# Engineering a nanobody against Csm2

The target was the CRISPR system Cms protein Csm2 from unclassified Chloroflexota: MVKNISPQDVEKIIGGDVRVLVQEAERFGRELAEDKLSKSQIRGVFGTVRQIGAAWESTAKSDPRQNLRKVLLLKPRLAYQARRGDKVKPLAEVLTYAINLVAKPDDPNEQTRRFGYFVDLFEAILAYHTAYEKKGEGGQHGS

The starting binder was a nanobody (VHH): EVQLVESGGGLVQAGGSLRLSCVASGIIKGIRYMAWYRQPPGNERDWVATILYGGTLYADSVKGRFTVSRDNAKNTLYLQMNSLEPEDTATYYCWDSYRDIWGQGTLVTVSS

Here is the predicted structure of the unmutated complex.
């Protein structure tokens, strides 16, 4: 059973606490891999977060409200992915809470900083999921 | 058109060091959310290290020996590899997370 990252720990991560990030992203990514969440099951969420990140860097100063809108629109995408499979649901829930924290301040500079830490969280989970996917093998991924 | 080009691989004795480079060309501005992977002979590609906005991550097998870094002025990602072991023998690839693109790889061979 995959245990979500606690709201308190997500708050620390979105605030820039790299120690909590590494500890919780490793545990969470490992548990997701052991629960057999596959790369294909998270690929839709993965691509969307990356597209927002790429656009955010190029438009952060020129149109911060458009960037925030894109992040908030991740929430229905995450909800859709969670309906397609129980294994993605813990990831979707953790990321949805993190998105709410990015959106909470009114200051675009603070939103930008929190978005950076949100992407850190997402990328760390994926990196550790990749590292542990082989160790928790229960299917046919070749090799 | 965006490309990643790795370099710095070669033959090194166990205990030695190498520094790999990954130069990003094309319309890429700044190194962000990039990673190193490696593929040992006859095996699948394994994650090695990731550079983040607020930190760096390492696989357990390389922690303390490898350091990932970047030079945004040169659009270059680096991997400093110290205390190399024969098990580090692999083709090393850099990866850009935002664009999901890979370099061609650079071969590292560690002899005992």
């Amino acid at each position: 059973m995959v245990k979500n990252i606690s709201p308190q720990d997500v708050e620390k991560i979105i605030g820039g606490d790299v120690r909590v990030l590494v500890q919780e992203a490793e545990r969470f990514g490992r548990e997701l891999a052991e629960d057999k969440l596959s790369k294909s099951q998270i690929r839709g969420v993965f691509g969307t977060v990356r597209q927002i990140g790429a656009a955010w860097e190029s438009t952060a100063k020129s149109d911060p409200r458009q960037n925030l809108r894109k992040v908030l629109l991740l929430k229905p995408r995450l909800a859709y992915q969670a309906r397609r499979g129980d294994k993605v649901k813990p990831l979707a829930e953790v990321l949805t809470y993190a998105i709410n924290l990015v959106a909470k301040p009114d200051d675009p500079n603070e939103q930008t900083r929190r978005f950076g830490y949100f992407v850190d969280l997402f990328e760390a989970i994926l990196a550790y999921h990749t590292a542990y996917e082989k160790k928790g093998e229960g299917g046919q991924h070749g090799s | 058109e965006v490309q990643l080009v790795e370099s710095g691989g070669g033959l090194v004795q166990a205990g030695g060091s190498l520094r790999l480079s990954c130069v990003a060309s094309g319309i890429i501005k700044g190194i962000r959310y990039m990673a190193w992977y490696r593929q040992p002979p006859g095996n699948e590609r394994d994650w090695v290290a990731t550079i983040l906005y607020g930190g760096t991550l390492y696989a357990d097998s390389v922690k303390g020996r490898f350091t990932v870094s970047r030079d945004n002025a040169k659009n270059t990602l680096y991997l400093q590899m110290n205390s190399l072991e024969p098990e580090d023998t692999a083709t090393y690839y850099c990866w850009d997370s935002y664009r999901d693109i890979w370099g061609q790889g650079t071969l590292v061979t560690v002899s005992s």

Residues are numbered sequentially along each chain, not by an antibody scheme. All structures and changes in binding were computed predictions, with nothing measured in the laboratory.

The site was largely helical. At its center, target Asp120 formed hydrogen bonds with Tyr33 of the binder's first variable loop, CDR1, and with the backbone of CDR2. On one side, target Arg50 and Glu123 met CDR3, and target Glu57 paired with binder Arg32. On the other, target Ala124, Ala127, Tyr128 and Ala131 offered a hydrophobic patch to binder Trp47 and Leu57.

Each mutant was made from, and compared with, the incumbent, the best design so far.

## CDR2 and CDR3 on the target helices

Introducing Y53R and G54S into the binder sharply lowered its predicted affinity. Binder Tyr53 had rested against target Gly116 and Tyr117; arginine exchanged that packing for a salt bridge to target Glu57. Binder Ser54 added contact with target Tyr117 and a hydrogen bond to Asp120, and both positions kept their backbone bonds to that aspartate. The new interactions may not have repaid the loss of the ring, although the pair did not isolate either substitution. The starting design remained the incumbent.

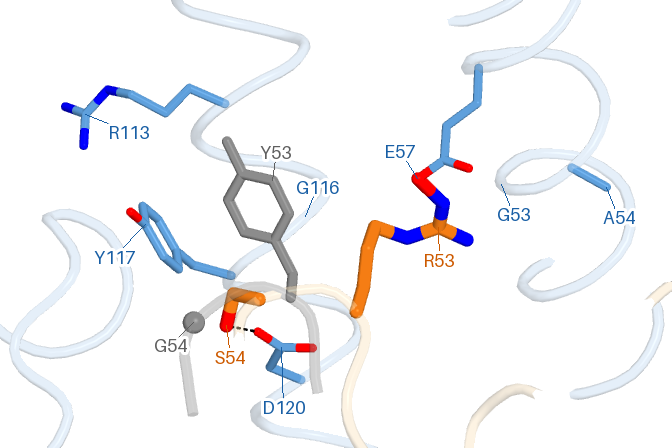
Y53R and G54S are shown near target Glu57, Tyr117 and Asp120, with old side chains gray, new ones orange and target residues blue. In every panel, a dashed line is a polar contact in that particular model; only those that persist from model to model count as bonds in the text.

Adding L52H and S97Y was expected to make binding much weaker. Binder Leu52 had lain against target Asp120, while Ser97 in CDR3 had hydrogen-bonded to target Arg50 and Glu123. The mutant could not be placed reliably, so its contacts were unknown, but tyrosine was plausibly too large for the serine's polar niche.

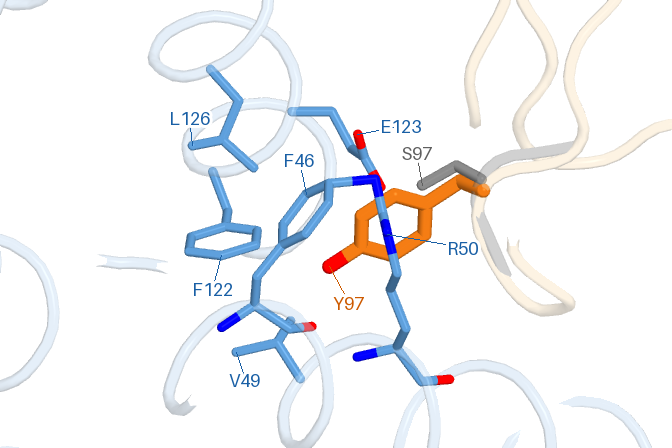
S97Y is overlaid on the incumbent's pose, beside target Phe46, Arg50 and Glu123.

Applied to the incumbent, G55R and L57R strongly disfavored modelled binding. In CDR2, Gly55 had only grazed target Val18 and Asp120, whereas Leu57 had covered target Ala124 and Tyr128. No dependable complex emerged. Two long, charged side chains may have suited this mostly nonpolar surface poorly.

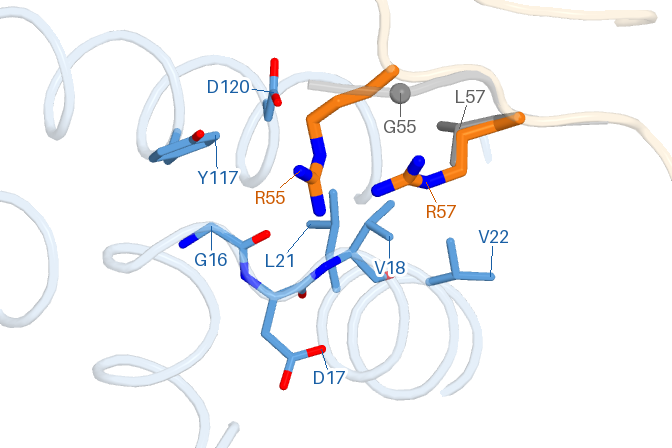
G55R and L57R are superimposed on the incumbent's pose, near target Val18, Leu21 and Val22.

Introducing Y53M and W95L greatly reduced the computed affinity. Binder Met53 preserved the tyrosine's contacts with target Gly116, Tyr117 and Asp120. In CDR3, however, Trp95 had leaned on target Phe46 and Arg50, and leucine made no lasting contact. This suggested that the broad indole was needed to reach the target, though methionine may also have carried a cost.

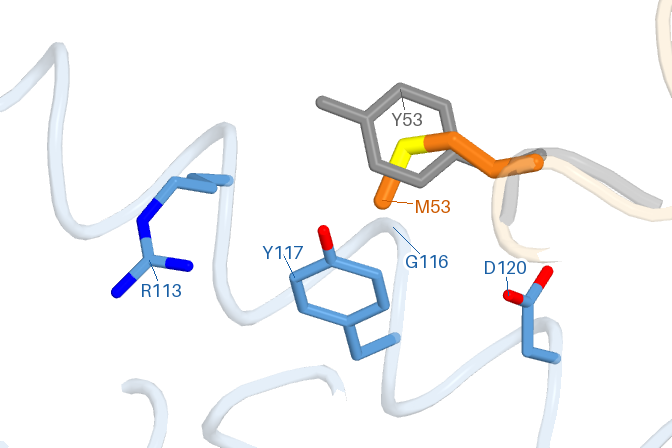
Y53M is shown with target Gly116, Tyr117 and Asp120.

Adding G54N and L57F was predicted to weaken binding severely. The original CDR2 residues had supplied a backbone hydrogen bond to target Asp120 and packing against Ala124 and Tyr128. With both enlarged, the binder's placement became uncertain, perhaps because the loop no longer fitted closely against the helix.

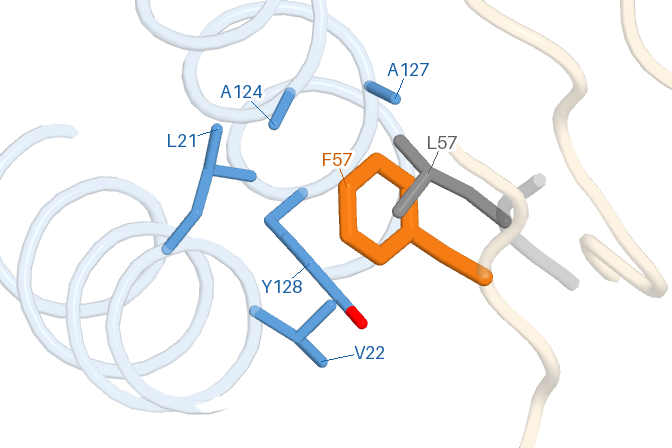
L57F is shown among target Val22, Ala124 and Tyr128.

In the incumbent, G55N and S97G were computed to disfavor binding heavily. Binder Gly55 had made only marginal contact, but Ser97 had linked target Arg50 and Glu123. The mutant gave no trustworthy structure to inspect. Glycine lacks the serine hydroxyl and may have loosened CDR3, while asparagine may have crowded CDR2.

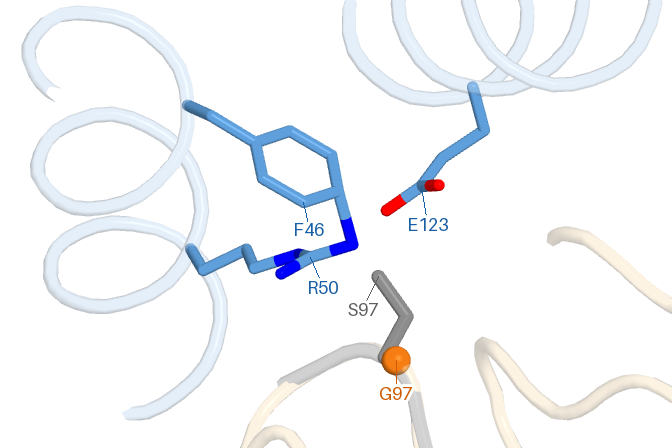
S97G is laid onto the incumbent's pose, next to target Phe46, Arg50 and Glu123.

## The Glu57 flank and the Tyr117 surface

Introducing R32I and L57Y caused a large fall in predicted affinity. Isoleucine could not reproduce the salt bridge from binder Arg32 to target Glu57, and tyrosine put a bulky ring where Leu57 had met target Ala124 and Tyr128. Either could have been responsible, and the complex was too uncertain to distinguish them.

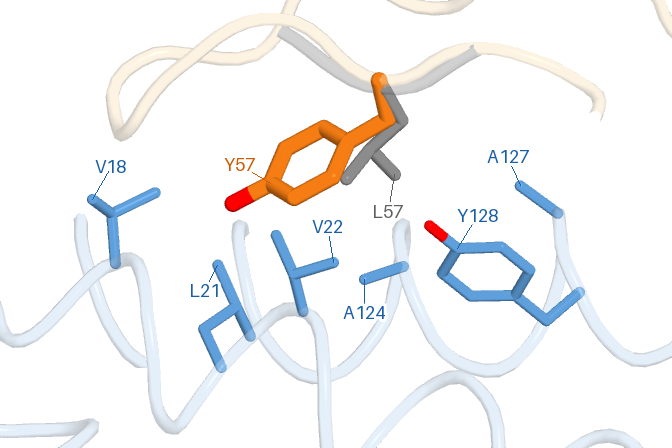
L57Y is overlaid on the incumbent's pose, near target Val22, Ala124 and Tyr128.

Adding T50Q and Y53V was expected to make binding weaker. Binder Thr50, in CDR2, had brushed target Ala127, and glutamine added only a faint contact with Glu123. Binder Val53 retained the backbone bond to target Asp120 but lost the packing on Gly116 and Tyr117. The short, branched side chain apparently could not cover the same surface as the ring.

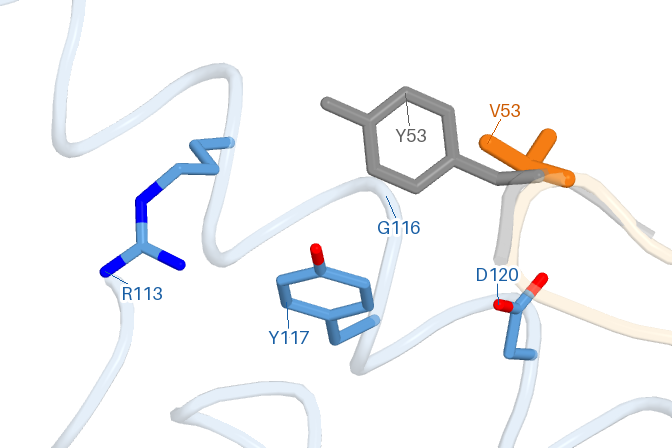
Y53V is shown beside target Gly116, Tyr117 and Asp120.

Applied to the incumbent, Y53F and S97V strongly disfavored predicted binding. Each removed a hydroxyl, and the mutant had no well-defined position on the target. Phenylalanine kept the ring that had met target Gly116 and Tyr117, whereas the valine side chain could not hydrogen-bond to target Arg50 or Glu123. Chemistry therefore cast more suspicion on S97V. The starting design still stood.

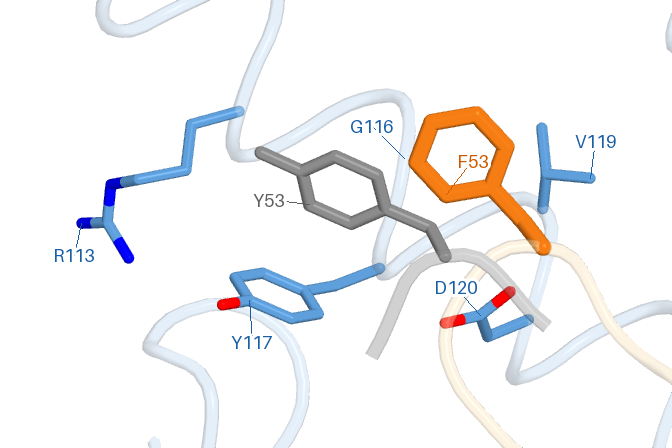
Y53F is shown with target Arg113, Gly116, Tyr117 and Asp120.

## Around Asp120 and Arg50

Introducing G54S and D100E raised the predicted affinity. Binder Ser54 kept the glycine's backbone bond to target Asp120, added another hydrogen bond to it and packed against Tyr117. In CDR3, Asp100 had scarcely reached target Arg50; glutamate, one methylene longer, lay against it and formed a salt bridge. Both substitutions added contacts, so neither could take sole credit. The result also suggested that Y53R had been the liability in the first mutant. This design became the incumbent.

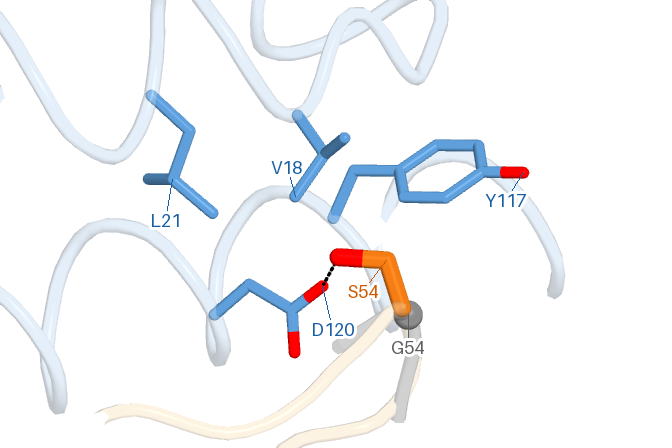
G54S is shown near target Val18, Leu21, Tyr117 and Asp120.

Adding S54A and S97V to the new incumbent was expected to make binding far weaker. The binder lost two hydroxyls, one directed at target Asp120 and the other at Arg50 and Glu123. No reliable arrangement was found, consistent with these charged residues needing polar partners.

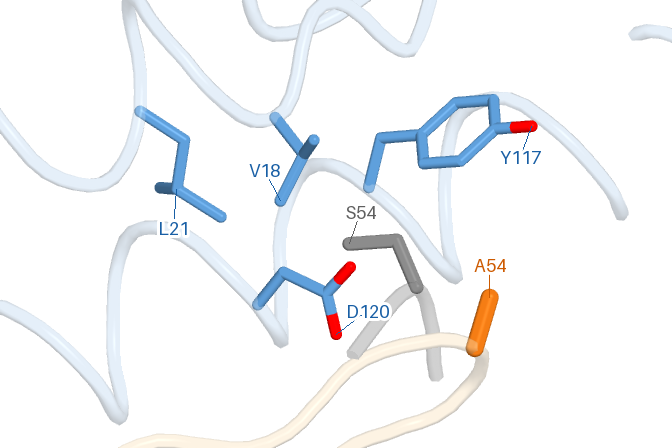
S54A is superimposed on the incumbent's pose, beside target Tyr117 and Asp120.

Applied together, Y53R and L57F heavily disfavored computed binding. They replaced the CDR2 side chains that had packed against target Gly116 and Tyr117 and against Ala124 and Tyr128, and the new contacts could not be established. Both substitutions had appeared in earlier unfavorable mutants, and the incumbent's added polar contacts did not rescue them.

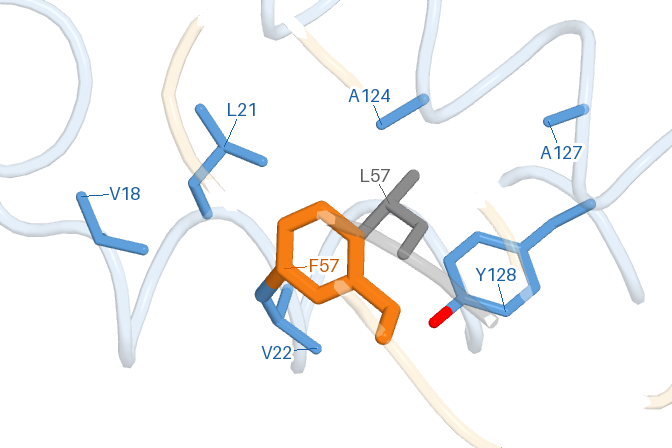
L57F is shown with target Leu21, Val22, Ala124 and Tyr128.

## The rim and the hydrophobic patch

Introducing K29F and L57F lowered the modelled affinity steeply. Binder Lys29, in CDR1, had rested on target Glu57 and Thr59, so phenylalanine removed a positive charge beside an acidic residue. The mutant's orientation was unresolved. Phe57 had now fared badly with three different partners, suggesting that the patch at target Ala124 and Tyr128 accommodated leucine better than a rigid ring.

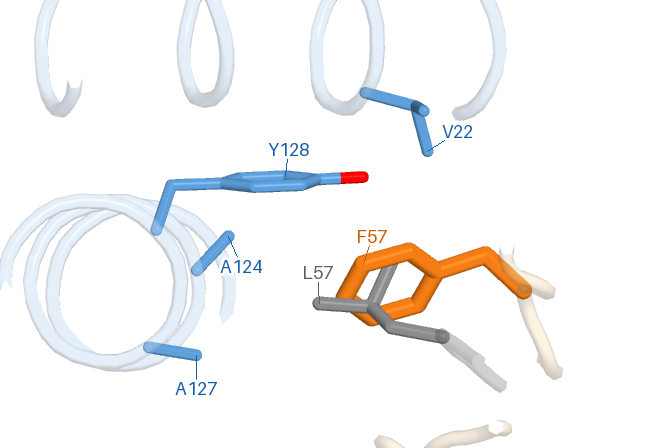
L57F is shown beside target Val22, Ala124, Ala127 and Tyr128.

Adding L52F and S97E was predicted to make binding much weaker. Phenylalanine added bulk where binder Leu52 had touched target Asp120, and glutamate placed a negative charge where Ser97 had bonded to target Glu123 and Arg50. Crowding and repulsion from Glu123 were reasonable explanations, but there was no credible complex to confirm them.

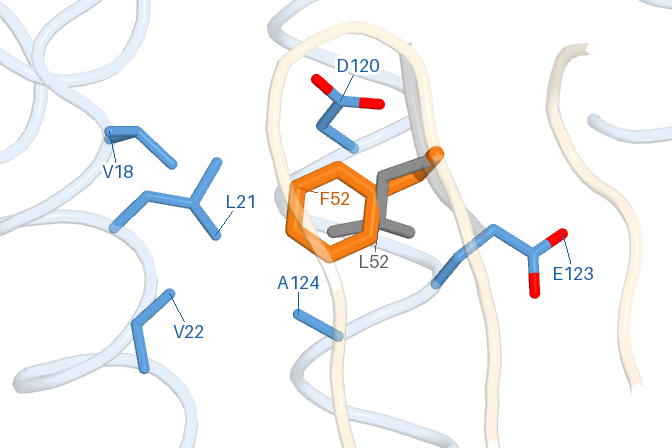
L52F is shown among target Leu21, Asp120, Glu123 and Ala124.

Applied to the incumbent, I31L and G55A favored predicted binding. Binder position 31, in CDR1, made no persistent target contact as either isoleucine or leucine. Gly55 had none in this incumbent either, and alanine only just reached target Val18. The contacts did not explain the gain, which may have come from subtle changes in loop shape. Both substitutions were carried forward.

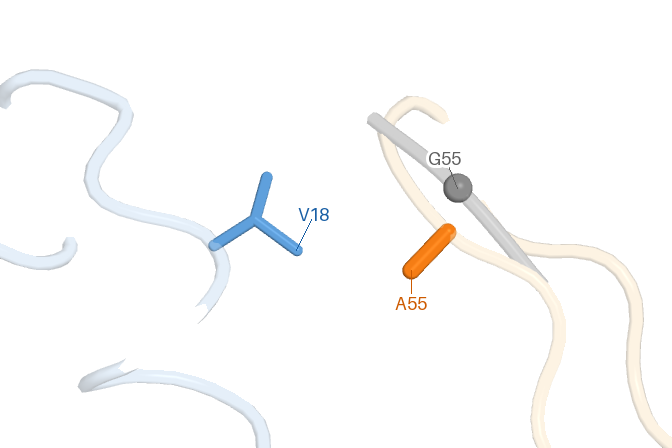
G55A is shown next to target Val18.

Introducing L57V and Y98D into that design lowered its predicted affinity. Binder Leu57 had contacted target Val22, Ala124 and Tyr128, and the shorter valine lost Ala124. In CDR3, Tyr98 had covered target Arg50, Gly53 and Ala54, whereas aspartate merely skimmed Arg50 and Ala54. Binder Glu100 also stopped packing against target Arg50, although Arg32 gained contact with target Gly53. Reduced packing on both flanks probably explained the decline, and the incumbent was retained.

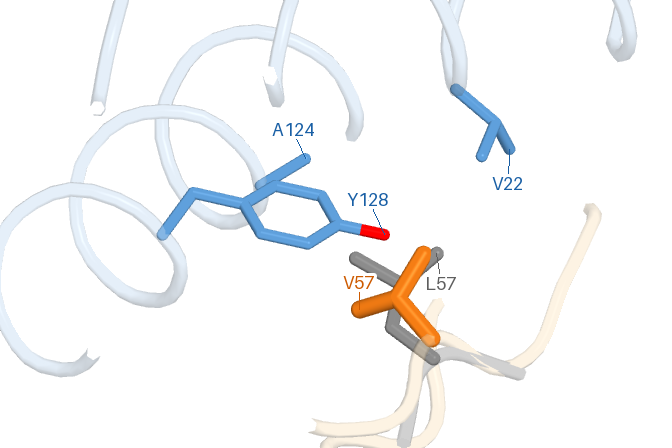
L57V is shown with target Val22, Ala124 and Tyr128.

## The whole interface

The best design combined I31L, G54S, G55A and D100E. It was predicted to bind far better than the starting nanobody, through a confidently modelled interface.

Its sequence was: EVQLVESGGGLVQAGGSLRLSCVASGIIKGLRYMAWYRQPPGNERDWVATILYSATLYADSVKGRFTVSRDNAKNTLYLQMNSLEPEDTATYYCWDSYREIWGQGTLVTVSS

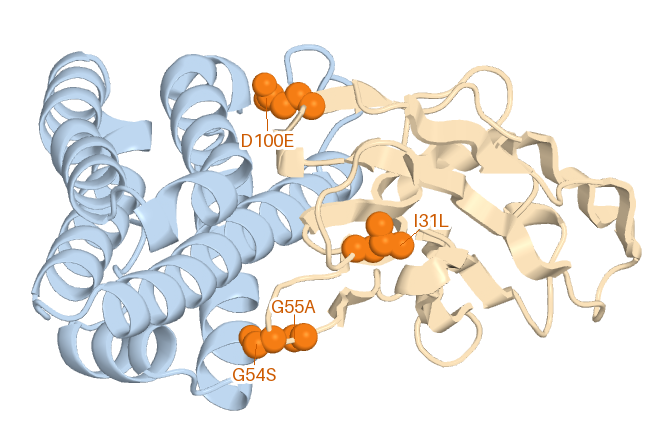
The final complex is shown with the target pale blue, the binder pale orange and the side chains of I31L, G54S, G55A and D100E as orange spheres.

The predictions favored a binder that surrounded target Asp120 with hydrogen bonds, from Tyr33, the CDR2 backbone and a small hydroxyl side chain at position 54, with Leu52 and Tyr53 packed alongside. Target Arg50 was best served by aromatic residues at binder positions 95 and 98, a serine at 97 that also engaged target Glu123, and a glutamate at 100 long enough for a salt bridge. Binder Trp47 and Leu57 covered the hydrophobic patch, while Arg32, Asp46 and Asp60 paired with target Glu57, Lys134 and Lys135, respectively.

Because substitutions always came in pairs, preferences at single positions remained inferences. Within that limit, the predictions favored keeping binder position 55 as small as alanine, and argued against replacing Ser97, putting rings at 52 or 57, charging or shortening Leu57, and giving up the aromatic side chains at 53, 95 and 98.